Nanobody Substitutions Against an Anthozoan LAMTOR4 Homolog: A Position-by-Position Review

Phe85 is the landmark of this site: an aromatic side chain on a target strand, flanked by the threonines Thr78 and Thr80, and open to a binder. The target is the Ragulator complex protein LAMTOR4 homolog from Anthozoa; Ragulator helps anchor nutrient signaling at the lysosome. Around Phe85 lie greasy residues (Leu8, Ile11, Val14, Met76, Val87), two arginines (Arg65 and Arg89), and the exposed backbone of Thr5, Tyr6 and Ala12.

The binder is a nanobody. Structures and binding effects alike are computed here, not measured, and would need experiments to confirm them. Residues are numbered sequentially along each chain, not by an antibody scheme.

Target sequence: MAGSTYGLDKIAGVQGYLVVNPDGAVLASSGDLENDEKTAGVIVDMLQTASMIPLSGDSSHSLKRLSVHFGNFVLMATVTNQRIFIVKRPTTETE

Starting nanobody sequence: QVQLQESGGGLVQPGGSLRLSCAASGTILSDNILGWYRQAPGKERELVASIFPGGETSYAESVEGRFTISRDNVKNTLYLQMNSLKPEDTAMYYCRDLPNDSWGQGTQVTVSS

Co-folded model of the target and the binder:
């Protein structure tokens, strides 16, 4: 897997990221998610399952984003036609 | 089909401000992870600010507190407000739509002491 040139791991508040093709292959990774194929696979499965939500009338409603909230971090997946970006960030919750 | 065009660069004195714009076509910026990158002469291109689809923002330590990334979804335009500029901020600045791997042509920012 070629090294990532996105630089997301070099800015504040990004603990790690994955770039995944729609079939689950990890194209780039960094930080807490470096080479984390298991997380990539789980997120892809969740996106596929969420895409099955029965929407009235058509397939023009595409899933764009999925956020999974844990106690101290969030995984946010952003979906495009060719790539799934998964970013791990700390929660911004206030006490 | 994604086209990005930066503007707003120029020459400014230390301590000054500039606002960069990145107009987009062929994509909807609010759906994507976006970033401003810069490249100084003889250095590698580096990410300085990013904005995520939910509106969350992140910055490189070197610009935190001085730069603000934002977008206008109606105009489909990404912005970088740069305050308290320093000579080390001198660089060519590029916007990028990360998922589509699309870059603009760049706009030069020069901070002259």
């Amino acid at each position: 897997m070629a090294g990532s040139t996105y630089g997301l791991d070099k800015i504040a508040g990004v603990q790690g990221y994955l770039v995944v093709n729609p079939d689950g292959a990890v194209l780039a990774s960094s930080g807490d998610l470096e080479n984390d194929e298991k997380t990539a696979g789980v997120i892809v499965d969740m996106l596929q399952t969420a895409s099955m939500i029965p929407l009235s009338g058509d397939s023009s409603h595409s899933l764009k984003r999925l956020s999974v909230h844990f106690g101290n971090f969030v995984l946010m997946a952003t979906v495009t036609n060719q790539r799934i970006f998964i970013v791990k960030r700390p929660t911004t919750e206030t006490e | 089909q994604v086209q990005l065009q930066e503007s707003g660069g120029g020459l400014v004195q230390p301590g000054g401000s500039l606002r960069l714009s990145c107009a987009a076509s062929g994509t909807i910026l609010s759906d994507n992870i976006l970033g401003w990158y810069r490249q100084a002469p003889g250095k590698e291109r580096e990410l300085v600010a990013s904005i995520f689809p939910g509106g969350e923002t992140s910055y490189a330590e070197s610009v935190e507190g001085r730069f603000t990334i934002s977008r206008d979804n109606v105009k489909n335009t990404l912005y970088l407000q740069m305050n308290s500029l320093k000579p080390e901020d001198t660089a060519m600045y590029y916007c990028r739509d990360l998922p589509n791997d699309s870059w603009g042509q760049g706009t030069q920012v020069t901070v002259s002491s």

In the starting model, CDR1 placed Ile33 against Phe85. CDR2 set Phe52 on Val14, Met76, Val87 and Arg89, with Pro53 on Arg65 and Met76, Glu56 on Arg89, and Ser58 beside Ile11 and Ala12. In CDR3, Arg96 reached the Thr5 backbone, while Leu98 and Pro99 both met Phe85. The framework residues Tyr37 and Leu47 covered Tyr6, Gly7, Leu8 and Ile11. Each trial below made one substitution in the incumbent, the best design so far.

Trial 1 was G54Q, in CDR2, where the glycine had no steady contact with the target. The substitution was predicted to be tolerated, with binding about unchanged, and the starting design remained the incumbent. Gln54 only grazed Arg65, Ser67 and Met76, so the longer polar side chain probably found no firm partner.

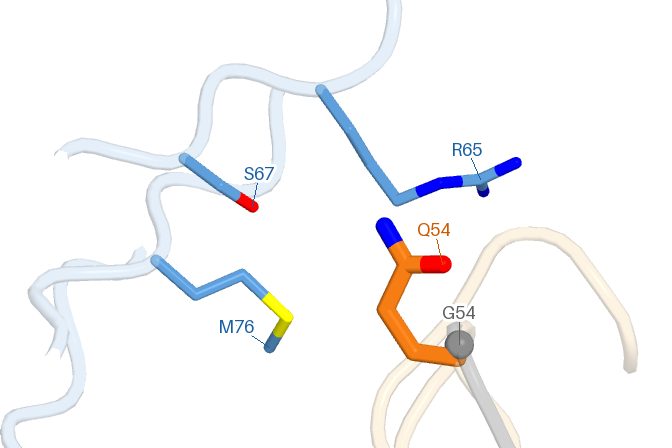
Close-up of G54Q, with the old side chain in gray, the new one in orange and target residues Arg65, Ser67 and Met76 in blue. Here and below, any dashes link polar atoms that lie close in one sampled model; some don't hold up in repeat predictions, and the text doesn't count them.

Trial 2 was P99N, in CDR3, where the proline packed on the target's Thr80 and Phe85. The new design was predicted to bind better and became the incumbent. Asn99 kept both packing contacts and added a hydrogen bond to Thr78, plus one from its own backbone to Thr80. A polar side chain likely suits this threonine-lined strand better than proline, which has no side-chain hydrogen-bonding group.

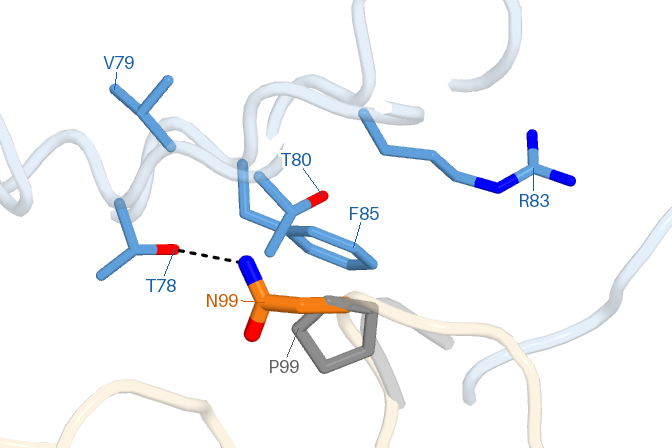
Close-up of P99N beside target residues Thr78, Val79, Thr80, Arg83 and Phe85.

Trial 3 was I33E, in CDR1, at the isoleucine resting on Phe85. It was predicted to be severely damaging, and the incumbent stayed. The model could not place Glu33 reliably, so no new contacts can be described. A negative charge in a spot lined by Phe85 and other greasy residues is the likely problem.

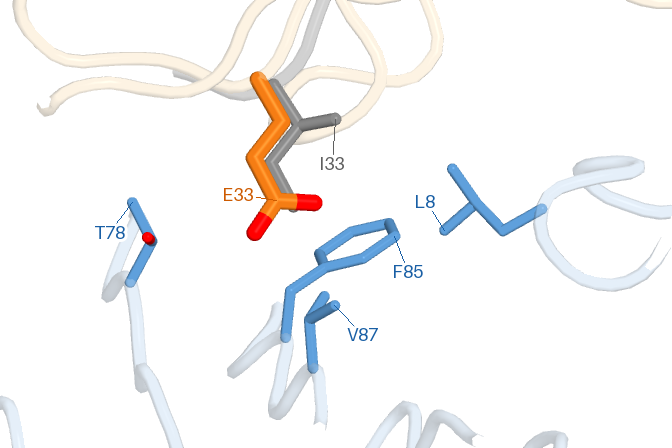
Close-up of I33E, with target residues Leu8, Thr78, Phe85 and Val87.

Trial 4 was P53E, in CDR2. Pro53 packed on Arg65, Met76 and Thr78, and its backbone hydrogen-bonded to Arg65. The variant was expected to be a far weaker binder and was not carried forward. Again the new side chain had no dependable placement. Glutamate might have paired with Arg65, but losing a compact, nonpolar residue beside Met76 may have cost more.

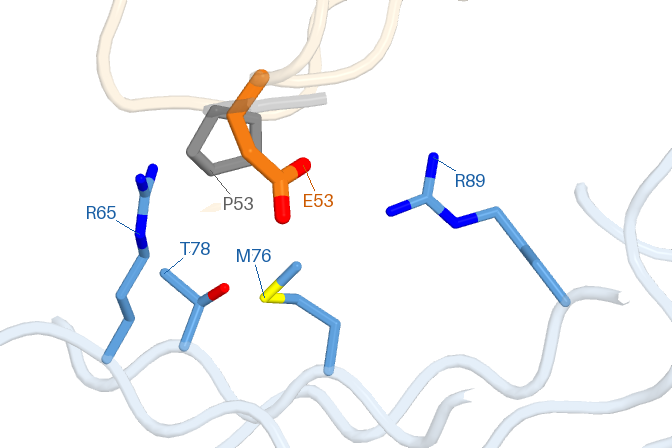
Close-up of P53E, with target residues Arg65, Met76, Thr78 and Arg89.

Trial 5 was L98V, in CDR3, where the leucine touched the target's Tyr6, Leu8 and Phe85. The substitution was predicted to weaken binding, so the incumbent held. Val98 reached only Leu8. Nearby, Tyr37 let go of Tyr6, and Ile33 moved from Phe85 to Leu8, while Asn32 gained a hydrogen bond to Thr80 and Ser50 gained contact with Ile11. The shorter side chain probably filled the greasy pocket less well.

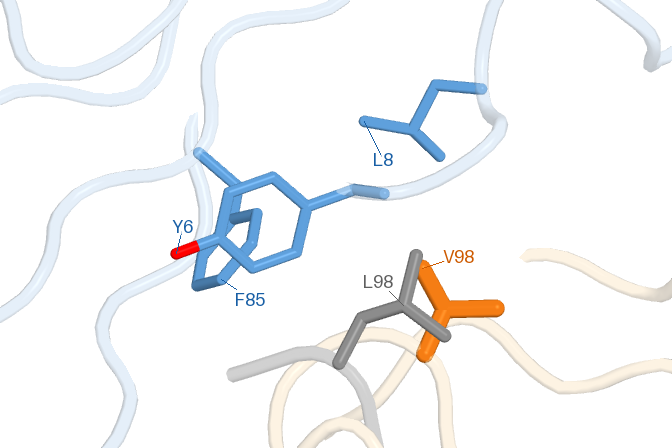
Close-up of L98V, with target residues Tyr6, Leu8 and Phe85.

Trial 6 was R96E, also in CDR3. Arg96 packed on Tyr6 and hydrogen-bonded to the backbone of Thr5. With glutamate, the design was predicted to bind worse, and the incumbent was unchanged. Glu96 held no steady contact, and Asn99 lost its packing on Phe85. Reversing the charge and shortening the side chain likely removed the anchor to the target's backbone.

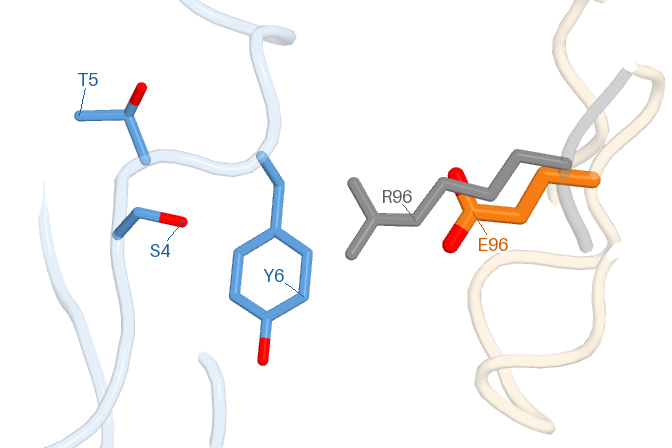
Close-up of R96E, with target residues Ser4, Thr5 and Tyr6.

Trial 7 returned to position 54 with G54A; the glycine made only glancing contact with Arg65. Predicted binding was essentially level with the incumbent, which stayed in place. Ala54 made the same glancing contact, as might be expected from adding a single methyl group at the edge of the interface.

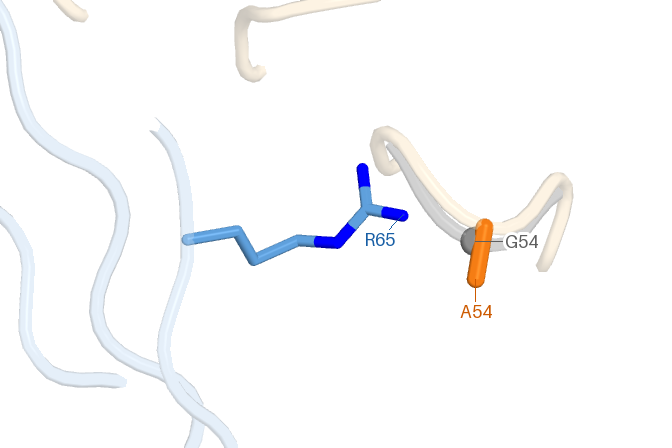
Close-up of G54A next to target residue Arg65.

Trial 8 was D101Y, near the end of CDR3, where the aspartate formed a salt bridge with the target's Arg83. The tyrosine variant was expected to be a weaker binder and was set aside. Tyr101 did engage Arg83, by packing and a hydrogen bond, and it packed on Tyr6, but Arg96 lost its bond to the Thr5 backbone. Those new contacts probably did not repay the lost charge pairing.

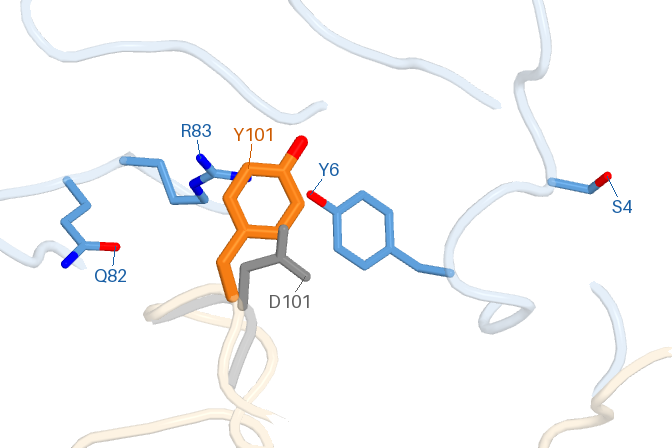
Close-up of D101Y, with target residues Ser4, Tyr6, Gln82 and Arg83.

Trial 9 was R96W, replacing the arginine that still packed on Tyr6 and bonded to the Thr5 backbone. This was predicted to be heavily damaging, and the incumbent remained. Trp96 merely brushed Tyr6 and Gly7, and Tyr37 lost its contacts with Tyr6. Ile33 exchanged Phe85 for Met76, while Ser30 and Ser50 gained contacts with Arg65 and Ile11. A bulky aromatic probably cannot replace arginine's polar reach here.

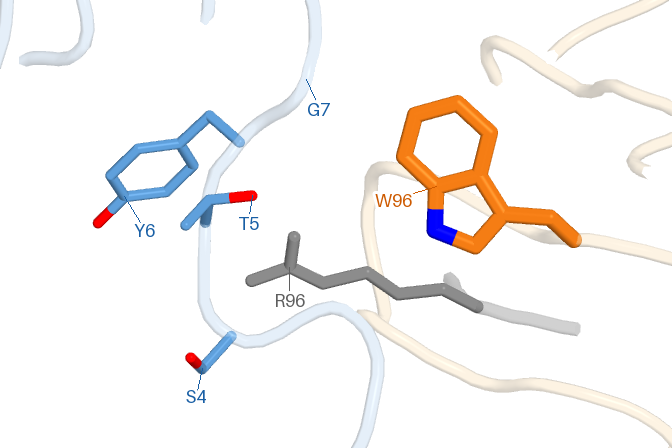
Close-up of R96W, with target residues Ser4, Thr5, Tyr6 and Gly7.

Trial 10 was I33L, a swap between greasy side chains of equal size at the CDR1 position that packed on Phe85. Even so, it was predicted to weaken binding, and the incumbent was kept. Leu33 held Phe85 and added Leu8, but Phe52 came away from Val14 and Pro53 from Met76. The differently branched side chain may have fitted less well and disturbed its neighbors.

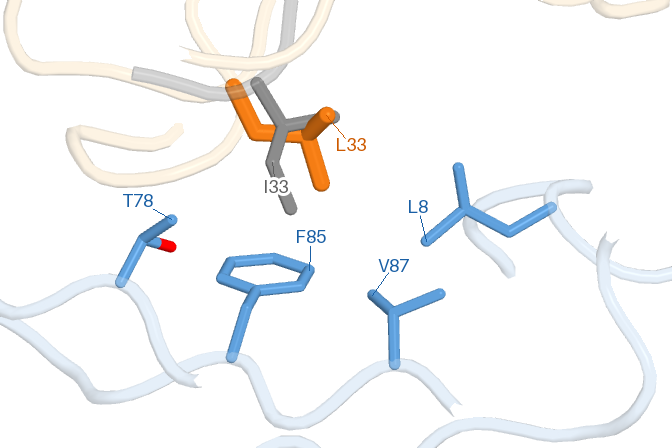
Close-up of I33L, with target residues Leu8, Thr78, Phe85 and Val87.

Trial 11 was E56D, in CDR2, where the glutamate packed on the target's Arg89. The change was predicted to be tolerated, with no real difference in binding, so the incumbent stood. Asp56 packed on Arg89 and paired with its charge, and Phe52 gained Leu8, but the Pro53 backbone lost its hydrogen bond to Arg65. Keeping the negative charge probably kept the position much as it was.

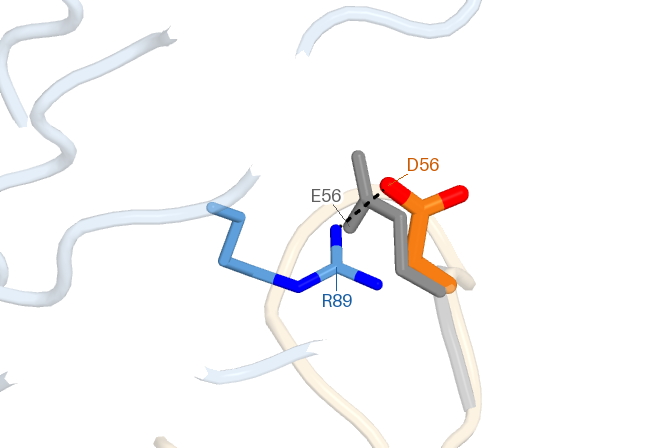
Close-up of E56D facing target residue Arg89.

Trial 12 was S58T, at the end of CDR2. Ser58 packed on Ile11 and hydrogen-bonded to both Arg89 and the backbone of Ala12. Adding a methyl group was predicted to make binding worse, and the incumbent stayed. Thr58 packed on Ile11 and Ala12 but made neither hydrogen bond, and Phe52 lost Val14. The extra bulk likely pushed the hydroxyl out of a tight fit.

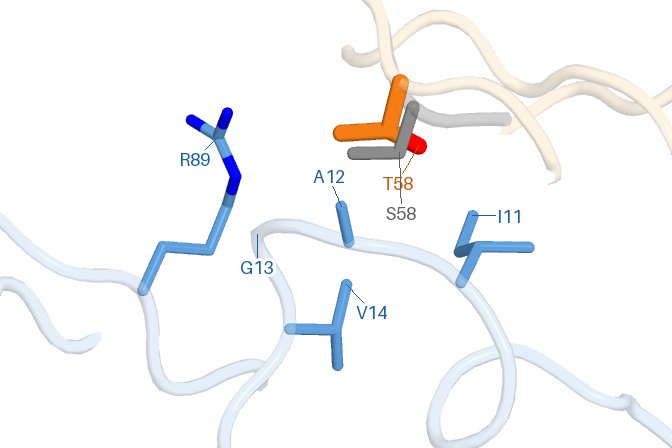
Close-up of S58T, with target residues Ile11, Ala12, Gly13, Val14 and Arg89.

Trial 13 was G54E, at the glycine that only skimmed Arg65. Predicted binding again came out about even, and the incumbent was retained. Glu54 formed a salt bridge with Arg65 and a hydrogen bond to Ser67, and Ile33 reached Met76, while the Pro53 backbone gave up its bond to Arg65. One plausible reading is that a charge pair at this exposed edge gains little over water.

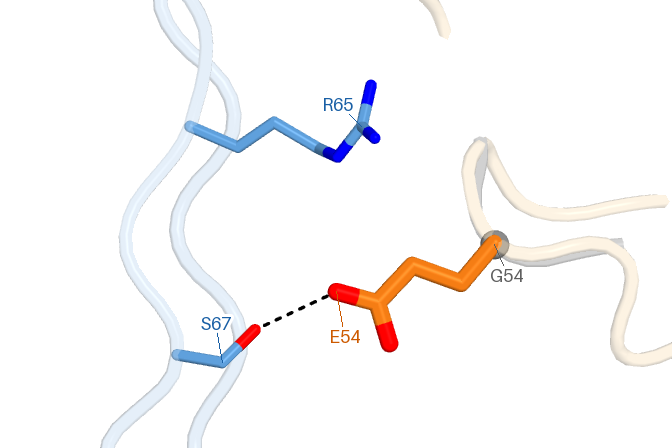
Close-up of G54E, with target residues Arg65 and Ser67.

Trial 14 was L98F, at the CDR3 leucine in contact with Tyr6, Leu8 and Phe85. The substitution was predicted to be advantageous, and its design became the incumbent, now carrying L98F and P99N. Phe98 packed on Leu8 and Ile11. Tyr37 lost Tyr6 and Asn32 gained Thr80, as with valine, so those shifts do not separate the two variants. Ile33 traded Phe85 for Leu8 and Met76. The larger aromatic side chain probably covers the greasy floor better.

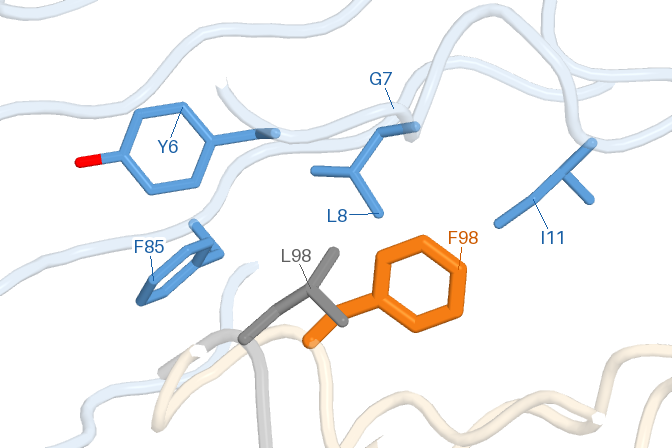
Close-up of L98F, with target residues Tyr6, Gly7, Leu8, Ile11 and Phe85.

Trial 15 was E56Y, replacing the glutamate that packed on Arg89 and formed a salt bridge with it. The tyrosine was predicted to strengthen binding, and the incumbent now held E56Y, L98F and P99N. Tyr56 packed on Arg89 and Thr92, although Phe52 lost Arg89 and Ile33 lost Met76. A broad aromatic ring can lie against arginine and cover more surface, which may outweigh the lost salt bridge.

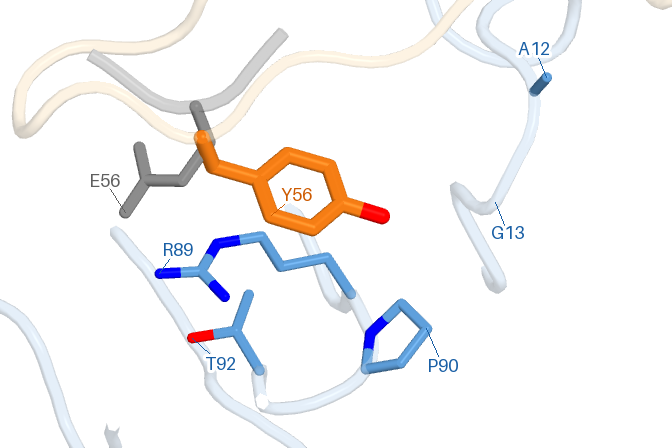
Close-up of E56Y, with target residues Ala12, Gly13, Arg89, Pro90 and Thr92.

Trial 16 was N99L. Asn99 hydrogen-bonded to Thr78 and Thr80 while packing on Thr80 and Phe85. Leucine was expected to make a much weaker binder, and the incumbent was kept. Leu99 packed on all three residues, but its hydrogen bonds were gone, as was the one from Asn32 to Thr80. Greasy contact alone apparently does not satisfy this polar stretch of strand.

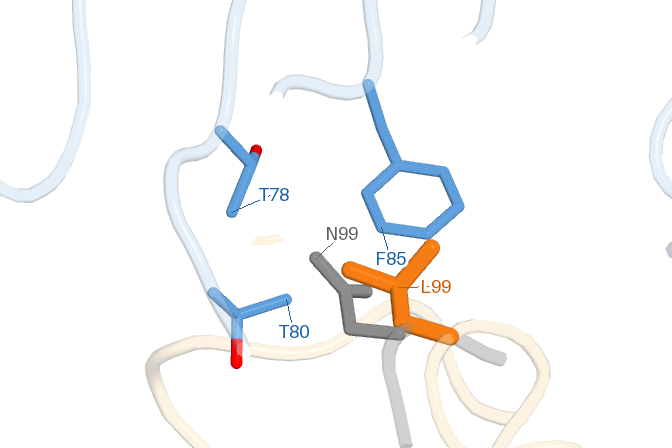
Close-up of N99L, with target residues Thr78, Thr80 and Phe85.

Trial 17 was S50T, at the start of CDR2, where the serine packed on Ile11. This small change was predicted to be strongly damaging, and the incumbent stayed. Thr50 packed on Leu8 instead. Asn32 lost Thr80, Ile33 swapped Leu8 for Phe85, Leu47 swapped Lys10 for Gly7, and Tyr37 regained a bond to the Tyr6 backbone. Such mixed contacts do not explain so large a loss; crowding by the added methyl is only a possibility.

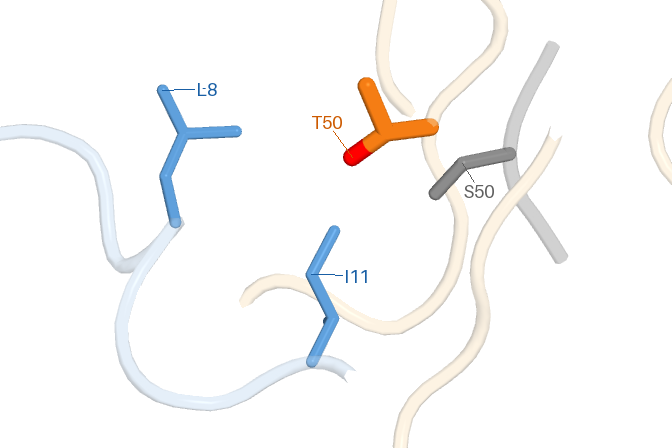
Close-up of S50T, with target residues Leu8 and Ile11.

Trial 18 was F52I, at the CDR2 phenylalanine packed on Ile11, Val14, Met76 and Val87. It was predicted to bind far worse, and the incumbent was not replaced. Ile52 made only loose contact with Val14, Met76 and Val87, and none with Ile11. The smaller, nonaromatic side chain probably left this greasy patch poorly covered.

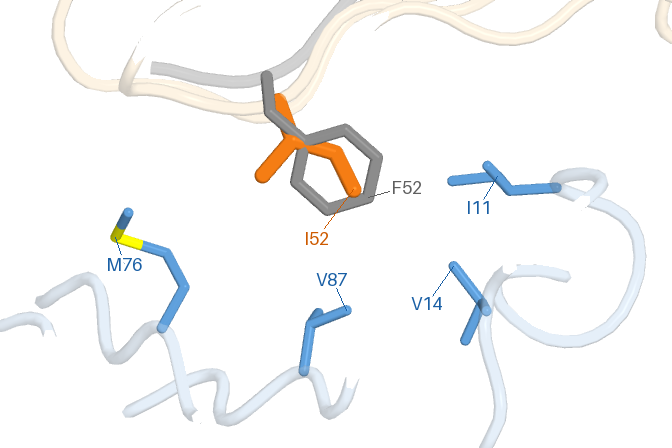
Close-up of F52I, with target residues Ile11, Val14, Met76 and Val87.

The best design overall was therefore the one from trial 15, carrying E56Y, L98F and P99N. It is predicted to bind far better than the starting nanobody, and its interface was modeled with confidence.

Final nanobody sequence: QVQLQESGGGLVQPGGSLRLSCAASGTILSDNILGWYRQAPGKERELVASIFPGGYTSYAESVEGRFTISRDNVKNTLYLQMNSLKPEDTAMYYCRDFNNDSWGQGTQVTVSS

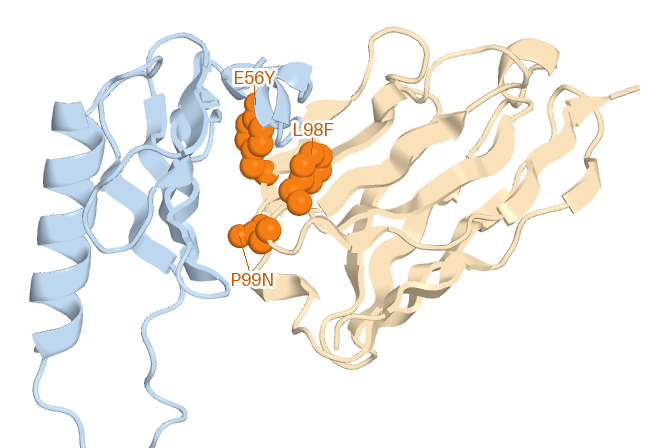
The whole final complex, with the target in pale blue, the nanobody in pale orange and the side chains that differ from the start as orange spheres.

For this target, the predictions favor a greasy center with polar contacts around it. Position 98 wants a large aromatic over Leu8 and Ile11, since phenylalanine outranked leucine and valine fell short. Position 52 appears to need phenylalanine's breadth across Ile11, Val14, Met76 and Val87. Position 33 favors isoleucine: glutamate was much worse, and even leucine lost ground. Position 99 calls for asparagine, which can both hydrogen-bond along Thr78 and Thr80 and touch Phe85. Position 56 favors tyrosine against Arg89 and Thr92, with either acid a workable second choice. Position 96 should stay arginine to reach the target backbone near Thr5 and Tyr6, and aspartate at 101 was preferred to tyrosine. Serines 50 and 58 should stay small, though the reason is clearer at 58, where hydrogen bonds were lost. Proline is favored over glutamate at 53, the only alternative tried there. Position 54 is permissive but offered no gain. Above all, avoid putting acid at 33 or 53, adding bulk at 50 or 58, or trading the polar groups at 96 and 99 for purely greasy ones.